The target is a cobalamin binding intrinsic factor-like protein from Veneridae.

Target sequence: MDTKLLVIVLCLMVTVSWTQDDQCKEGKRCRKFFQYTINNQLQKPYFRSSINLRVYPFVRMIRYMEEAVLINPEGFINFRANFTSPYGYYVDTIHLLTEAYKVNKTYWQISNSSGPLDVGVSSYKPVPGDKILFNFTQGGHCGRN

Starting binder sequence: MSYTREEMAKFLKKHLSKRINIAPALIIARRILREIKENPEGVTPEDIDEFERVLDGEISPESLN

Co-folded model of the target and the binder:
Amino acid sequence: MDTKLLVIVLCLMVTVSWTQDDQCKEGKRCRKFFQYTINNQLQKPYFRSSINLRVYPFVRMIRYMEEAVLINPEGFINFRANFTSPYGYYVDTIHLLTEAYKVNKTYWQISNSSGPLDVGVSSYKPVPGDKILFNFTQGGHCGRN
Amino acid sequence: MSYTREEMAKFLKKHLSKRINIAPALIIARRILREIKENPEGVTPEDIDEFERVLDGEISPESLN
Repeated sequence: MDTKLLVIVLCLMVTVSWTQDDQCKEGKRCRKFFQYTINNQLQKPYFRSSINLRVYPFVRMIRYMEEAVLINPEGFINFRANFTSPYGYYVDTIHLLTEAYKVNKTYWQISNSSGPLDVGVSSYKPVPGDKILFNFTQGGHCGRN
Repeated sequence: MSYTREEMAKFLKKHLSKRINIAPALIIARRILREIKENPEGVTPEDIDEFERVLDGEISPESLN
């Protein structure tokens, strides 16, 4: 990894974290934020992490997933996605946990308050008040990530 | 720190077109794109839009020339 790239990433990480924290904690209702949660209670090691992220116009879910890794690298660590046509990025790995649908029917199910999403992270645009959950799931595949 | 269109396109194809796309690669690509926007030498606004669409998954990294 290029040293100058590393310096840029580190500087931006600090700036983003500061901005997000200040606005939510002023005692105002967090009407401009959505909650992004990753949850694995299926396969050891178990984990659950949540973050409130400021909603920006027309920003797609995958950008917020990047932001979560930047703001809280301990809780979110990493994700992997592969480009697929025509649906965009397909997320197969979150934290350090990769799906194995062909082997054991495991996958990352994405849902909001209304149920499983019918579009992936390249298309979904969170709105204020959304609660987006990535849940490591086994069995019937009822939604796309 | 400035990148040409050719250098950025090579970066995106190398790191985002394979089966293993990871968050650090996307994060680094967005930071490089921000740097390009601050010093757009040899990179057009249309190039920048195309790079944004690749990062969001609207078009394939392999579509870049």

Every structure and binding outcome described here was computed, and none was measured.

The first mutant combined L to F at position 16 with E to L at position 58. The binder's L16, in helix 1, only grazed the target's Y89, while E58, in a loop, formed a salt bridge with the target's R60. Predicted binding worsened sharply, and the starting design remained the running best. The mutant had no reliable placement on the target. Leucine cannot pair with arginine's charge, so the lost salt bridge was a plausible cause, though the two edits were not separated.

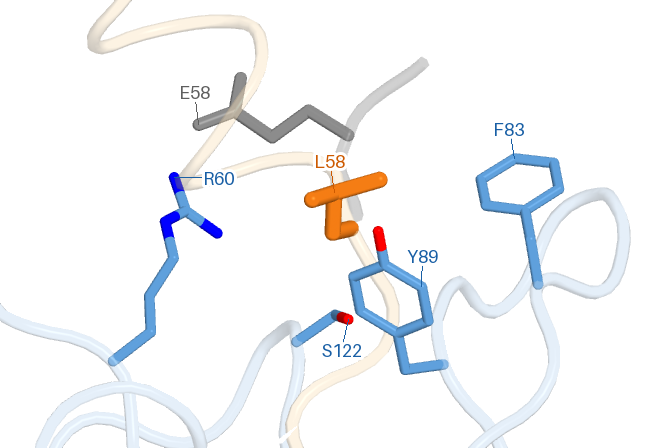
E to L at position 58, overlaid on the earlier pose near the target's R60, F83, Y89 and S122, with the old side chain gray, the new one orange and target residues blue. Here and below, any dashes link polar atoms that lie close in one sampled model; some don't hold up in repeat predictions, and the text doesn't count them.

Next came R to K at position 19 and S to N at position 60, both in binder loops. R19 lay against the target's N82, and S60 against its F83. Introducing the pair was predicted to raise binding, and this mutant became the running best. K19 and N60 met the same partners as their predecessors, so the contacts did not explain the gain.

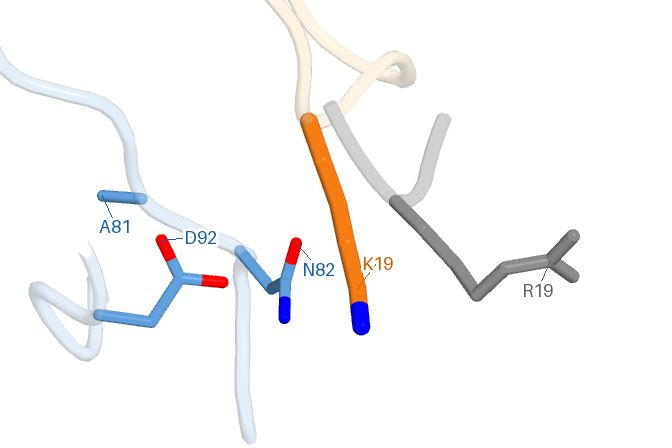
R to K at position 19, with the target's A81, N82 and D92.

The next mutant had A to P at position 23 and N to L at position 60. A23, in helix 2, sat against the target's N78 and F79 and shared a backbone hydrogen bond with F79, while N60 rested on the target's F83. The prediction placed it far below the running best, with no dependable bound structure. Proline has no backbone NH to donate and may have broken the pairing with F79, although the edit at position 60 could also have contributed.

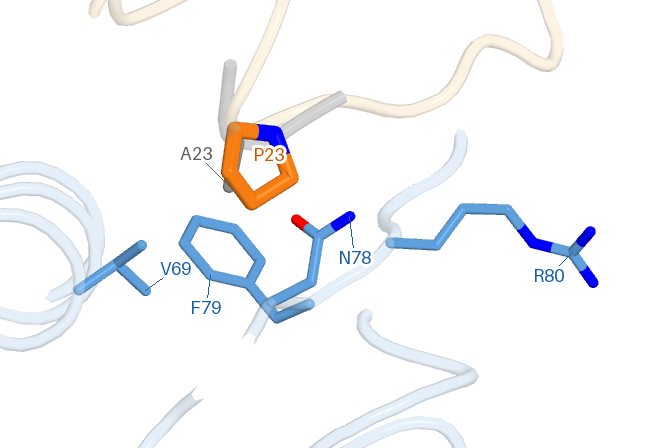
A to P at position 23, with the target's V69, N78, F79 and R80.

L to E at position 26 was tried alone. L26, in helix 2, nestled against the target's I62, E66 and F79. For this edit, predicted binding was much lower, and the binder found no convincing position. Glutamate probably paid twice, by bringing a charge against the hydrophobic I62 and F79 and by approaching the like charge of E66.

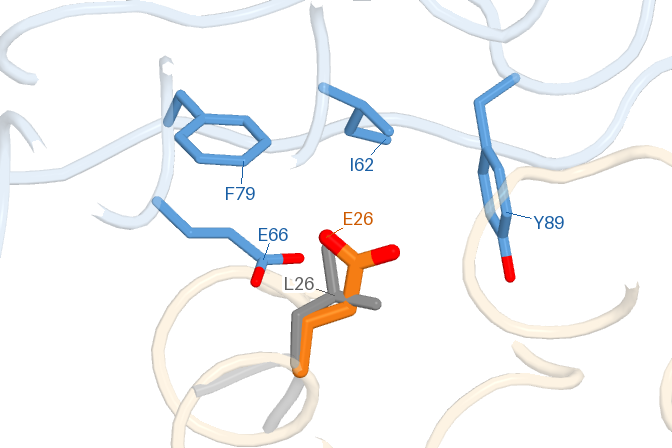
L to E at position 26, with the target's I62, E66, F79 and Y89.

L to Y at position 16 was paired with N to E at position 21. L16 brushed the target's Y89, and the loop residue N21 hydrogen-bonded to the target's N78. The mutant was expected to bind far less avidly than the running best. Y16 leaned on Y89, E21 lay against the target's R80 instead of bonding to N78, and the binder's I27 lost touch with the target's E66. Glutamate may have fitted this loop poorly, but the contacts singled out neither edit.

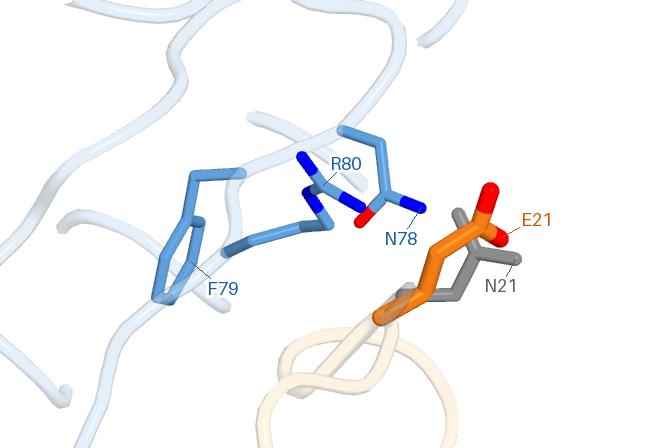
N to E at position 21, with the target's N78, F79 and R80.

Another mutant combined N to A at position 21 with I to T at position 22. In the running best, N21 bonded to the target's N78, and its loop neighbour I22 spread across the target's F79, R80, A81 and Y89. The modelled hold on the target became much tighter, and both edits were carried forward. A21 made a backbone hydrogen bond with A81 and sat against Y89, while T22 only skimmed N78, F79 and R80. The binder's K19 gained contact and a backbone bond with the target's F83, A23 reached the target's V69, and P61 left F83. Together, the smaller side chains probably let the loop's backbone settle along the target's strand.

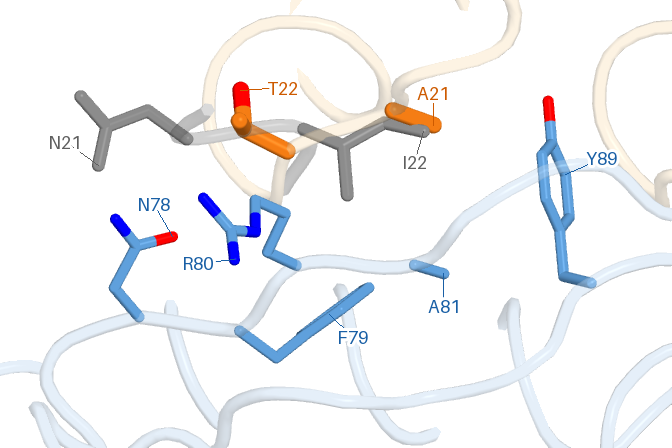
N to A at position 21 and I to T at position 22, with the target's N78, F79, R80, A81 and Y89.

P to R at position 24 and L to P at position 26 both altered helix 2. P24 had slight contact with the target's N78, whereas L26 was seated against I62, E66 and F79. Computed binding worsened, and the edits were dropped. R24 grazed the target's L70 and P73, and P26 kept only E66. The preceding stretch of binder shifted, with L16 bonding through backbone to the target's Y89 and K18 replacing K19 as the backbone partner of F83. Lost hydrophobic contact and proline's strain on the helix were likely causes.

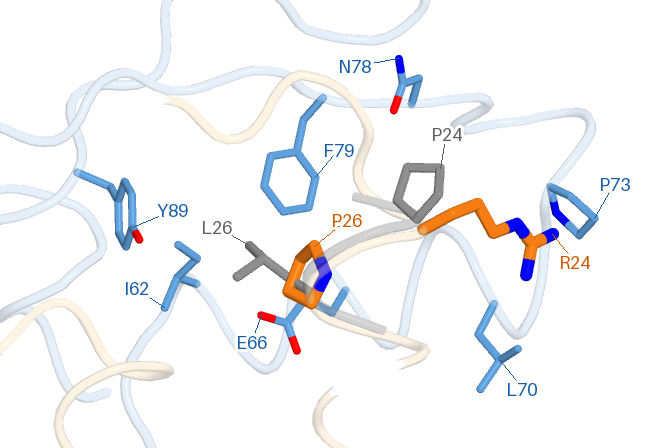
P to R at position 24 and L to P at position 26, with the target's I62, E66, L70, P73, N78, F79 and Y89.

The following mutant carried A to N at position 23 and D to N at position 56. A23 touched the target's V69, N78 and F79, with backbone hydrogen bonds to the latter two. D56, in helix 3, had a salt bridge with the target's R60 and a backbone bond to its S122. Introducing these edits lowered predicted binding. N23 added a bond to the backbone of F79 but lost the one to N78, and the binder's I27 slipped off V69. N56 kept its partners but not the salt bridge. Crowding at position 23, the missing charge or both could have been responsible.

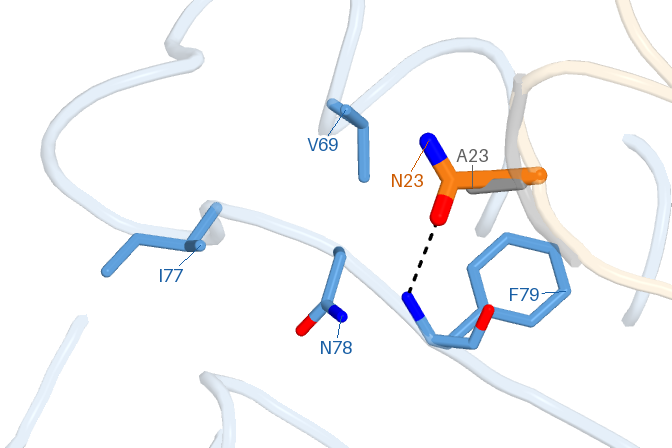
A to N at position 23, with the target's V69, I77, N78 and F79.

P to T at position 24 replaced a residue that only brushed the target's N78. The prediction put this mutant about level with the running best, which was kept. T24 touched N78 just as lightly, suggesting that this position contributed little to the interface.

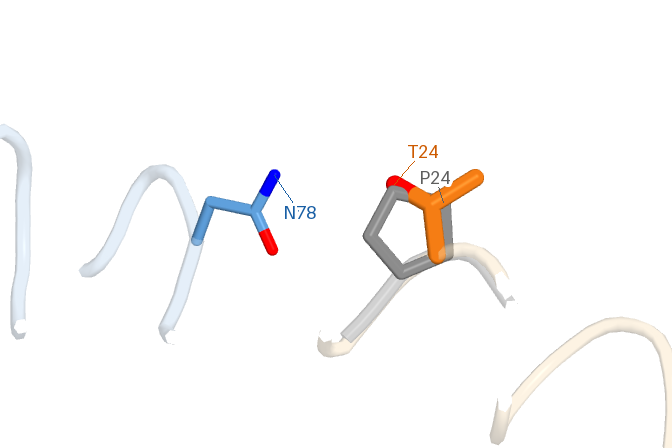
P to T at position 24, with the target's N78.

L to W at position 16 came with N to L at position 60. L16 grazed the target's Y89, and N60 lay on its F83. Predicted binding was roughly steady, and neither edit was kept. W16 reached F83 and hydrogen-bonded to Y89, and L60 stayed on F83. The binder's L55 gained a backbone bond to Y89, while I27 lost the target's E66, so gains and losses may have cancelled. Leucine's tolerance here pointed to proline at position 23 as the likelier problem in the earlier pairing.

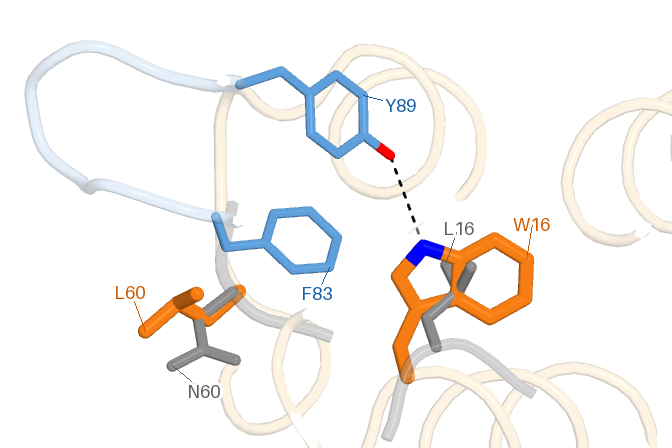
L to W at position 16 and N to L at position 60, with the target's F83 and Y89.

L to G at position 16 removed the helix 1 side chain that skimmed the target's Y89. This mutant was expected to bind less avidly than the running best. G16 made no consistent target contact, and the binder's K19 no longer rested on the target's F83. Since leucine had touched so little, the cost may have come from glycine loosening the helix.

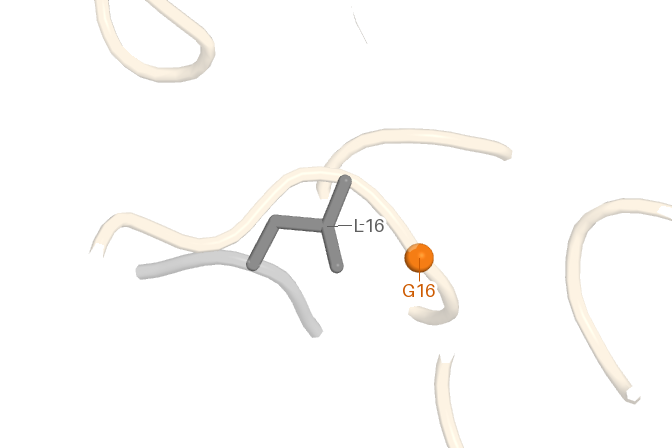
L to G at position 16, with the old binder overlaid on the new pose and no target residue near enough to draw.

I to G at position 20 changed a loop residue that lay against the target's R80. The predicted hold on the target was tighter, and the mutant became the running best. G20 lightly touched R80, A81 and N82. The binder's P61 returned to the target's F83, while K19 gave up its contact and backbone bond there. Glycine's flexibility may have let the loop follow the target's strand with less strain.

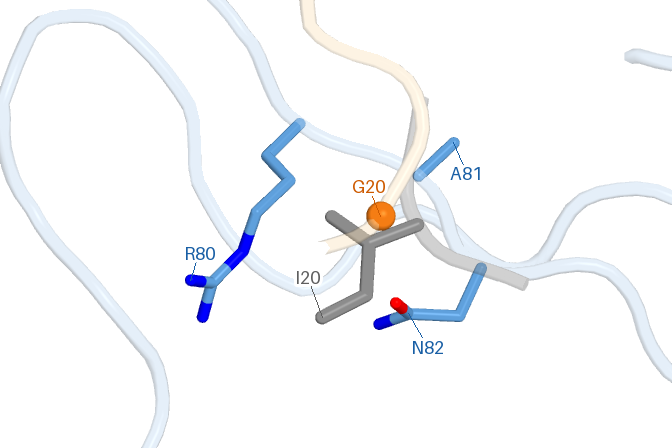
I to G at position 20, with the old binder overlaid on the new pose beside the target's R80, A81 and N82.

A to Y at position 21 enlarged the residue that bonded to the backbone of the target's A81 and touched its Y89. Modelled binding worsened greatly. Y21 kept both interactions and even added a hydrogen bond to Y89, so the contacts alone did not account for the drop. The ring may have been too bulky for a place where the two backbones ran close.

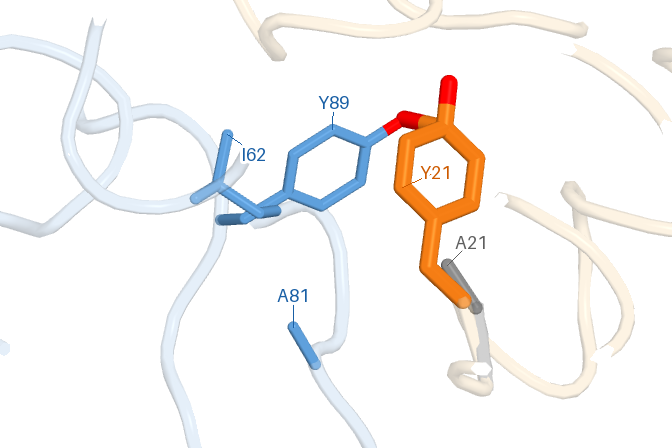
A to Y at position 21, with the target's I62, A81 and Y89.

G to E at position 20 was combined with A to Q at position 23. G20 skimmed the target's R80, A81 and N82, while A23 touched V69 and held backbone bonds with N78 and F79. Introducing the pair was predicted to lower binding substantially. E20 only grazed R80, and Q23 kept its neighbours but lost both bonds. The binder's A21 let go of the target's A81 and Y89, and T22 moved from R80 to bond with A81. The longer side chains probably displaced the loop from the strand.

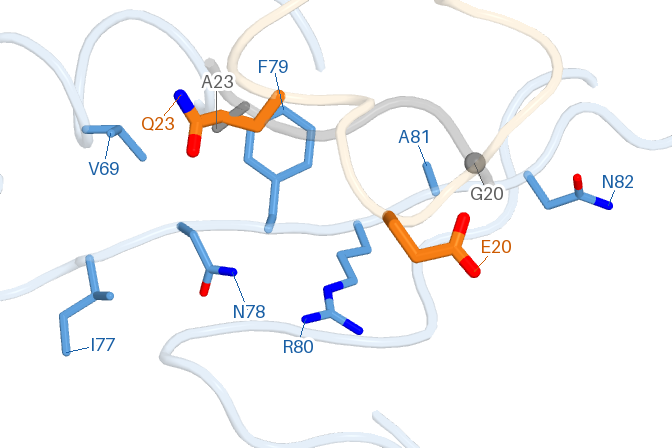
G to E at position 20 and A to Q at position 23, with the target's V69, I77 and N78 through N82.

A to P at position 21 again changed the binder's partner for the target's A81 and Y89. The prediction placed it below the running best. P21 preserved the backbone bond and the Y89 contact, and the binder's L26 also reached Y89. With no contact lost, proline's rigid ring may instead have constrained the loop unfavorably.

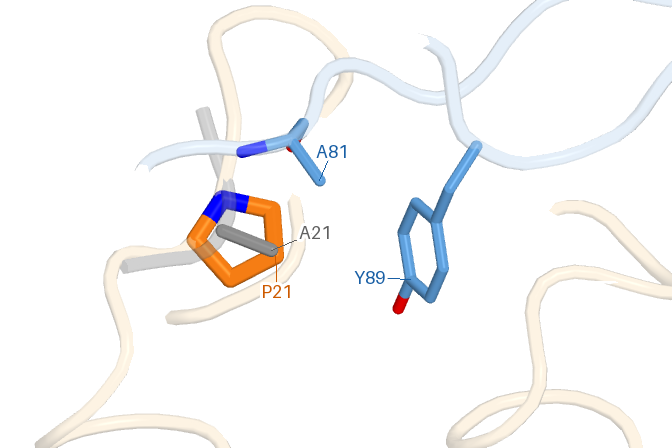
A to P at position 21, with the target's A81 and Y89.

A to G at position 23 came with D to S at position 56. A23 fitted against the target's V69, N78 and F79, and D56 engaged its R60 and S122. For this mutant, predicted binding was far lower, and no trustworthy complex emerged. Glycine removed a methyl group and may have frayed the start of helix 2, while serine could not form the R60 salt bridge. Either could have mattered.

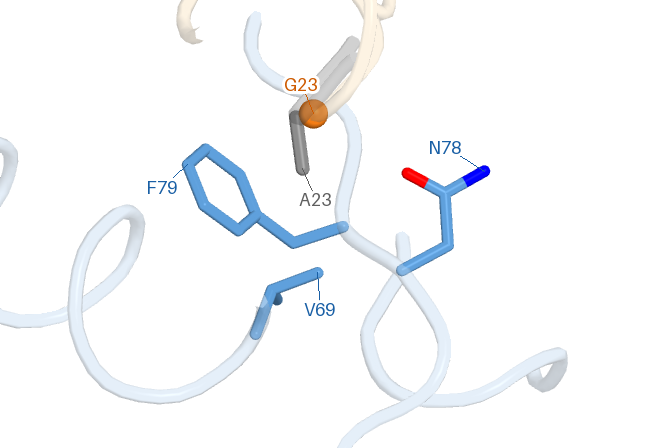
A to G at position 23, overlaid on the earlier pose near the target's V69, N78 and F79.

K to F at position 19 replaced a loop residue that by now only brushed the target's R80 and N82. The mutant was expected to bind much as the running best did, and it was not kept. F19 merely grazed R80, so the ring apparently found no useful surface.

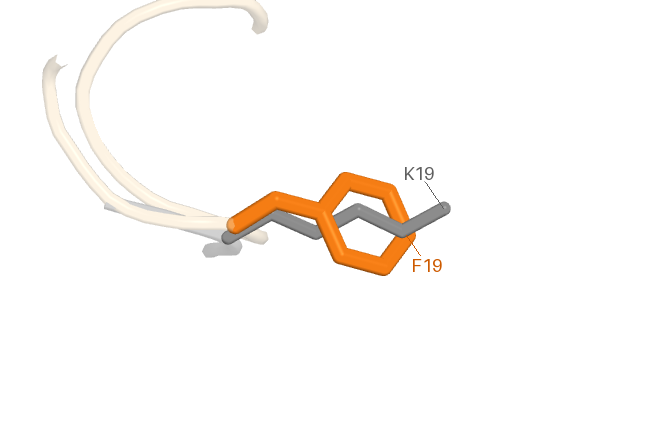
K to F at position 19, with the old binder overlaid on the new pose and no target residue near enough to draw.

L to Y at position 26 was paired with I to D at position 27. In helix 2, L26 met the target's I62, E66 and F79, and I27 met its E66, V69 and L70. The predicted hold became far looser, with no credible bound arrangement. Aspartate probably clashed with the charge of E66 and suited V69 and L70 poorly, and tyrosine may have overfilled leucine's place.

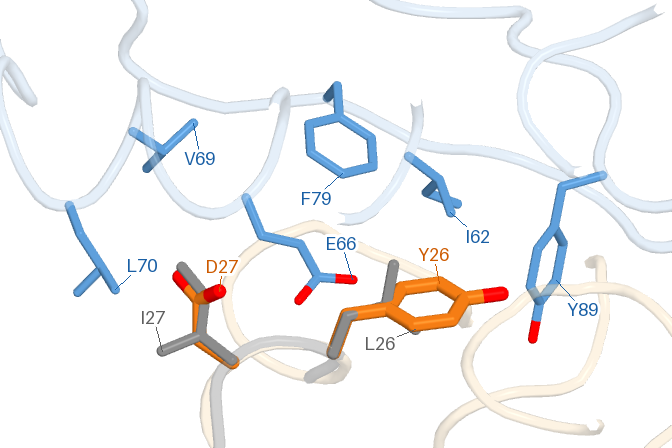
L to Y at position 26 and I to D at position 27, overlaid on the earlier pose near the target's I62, E66, V69, L70, F79 and Y89.

The best design overall carried R to K at position 19, I to G at position 20, N to A at position 21, I to T at position 22 and S to N at position 60. It had a confidently modelled interface and was predicted to bind far better than the starting design.

Final binder sequence: MSYTREEMAKFLKKHLSKKGATAPALIIARRILREIKENPEGVTPEDIDEFERVLDGEINPESLN

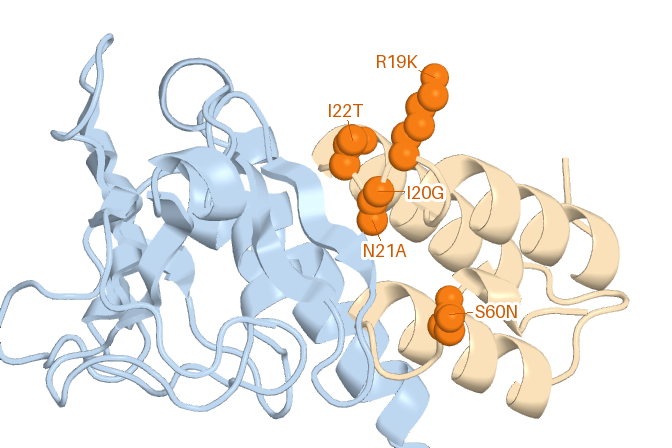
The final complex, with the target pale blue, the binder pale orange and side chains that differ from the start as orange spheres.

The predictions favored a binder that laid small residues along the target's strand from F79 to A81. Glycine at position 20, alanine at 21 and threonine at 22 suited the loop, with A21 and A23 supplying backbone hydrogen bonds. Tyrosine or proline at position 21 was unfavorable, and every mutant that replaced A23 fared worse, though each carried a second edit.

Beside the strand, the predictions favored aliphatic side chains: L26 against the target's I62 and F79, and I27 against its V69 and L70. Negative charge here, close to the target's E66, was best avoided. The binder's R30 formed a salt bridge with E66, although it and R34 lay near the like-charged target residue R63, and neither was varied.

At the target's R60, the favored design kept the acidic D56 and E58, whose removal fared worse but was tested only in pairs. The binder's N60 and P61 covered the target's F83, and V54 bonded through backbone to its Y89. Positions 19, 24 and 60 tolerated some variety, while position 16 accepted tryptophan in one pairing but fared worse as glycine.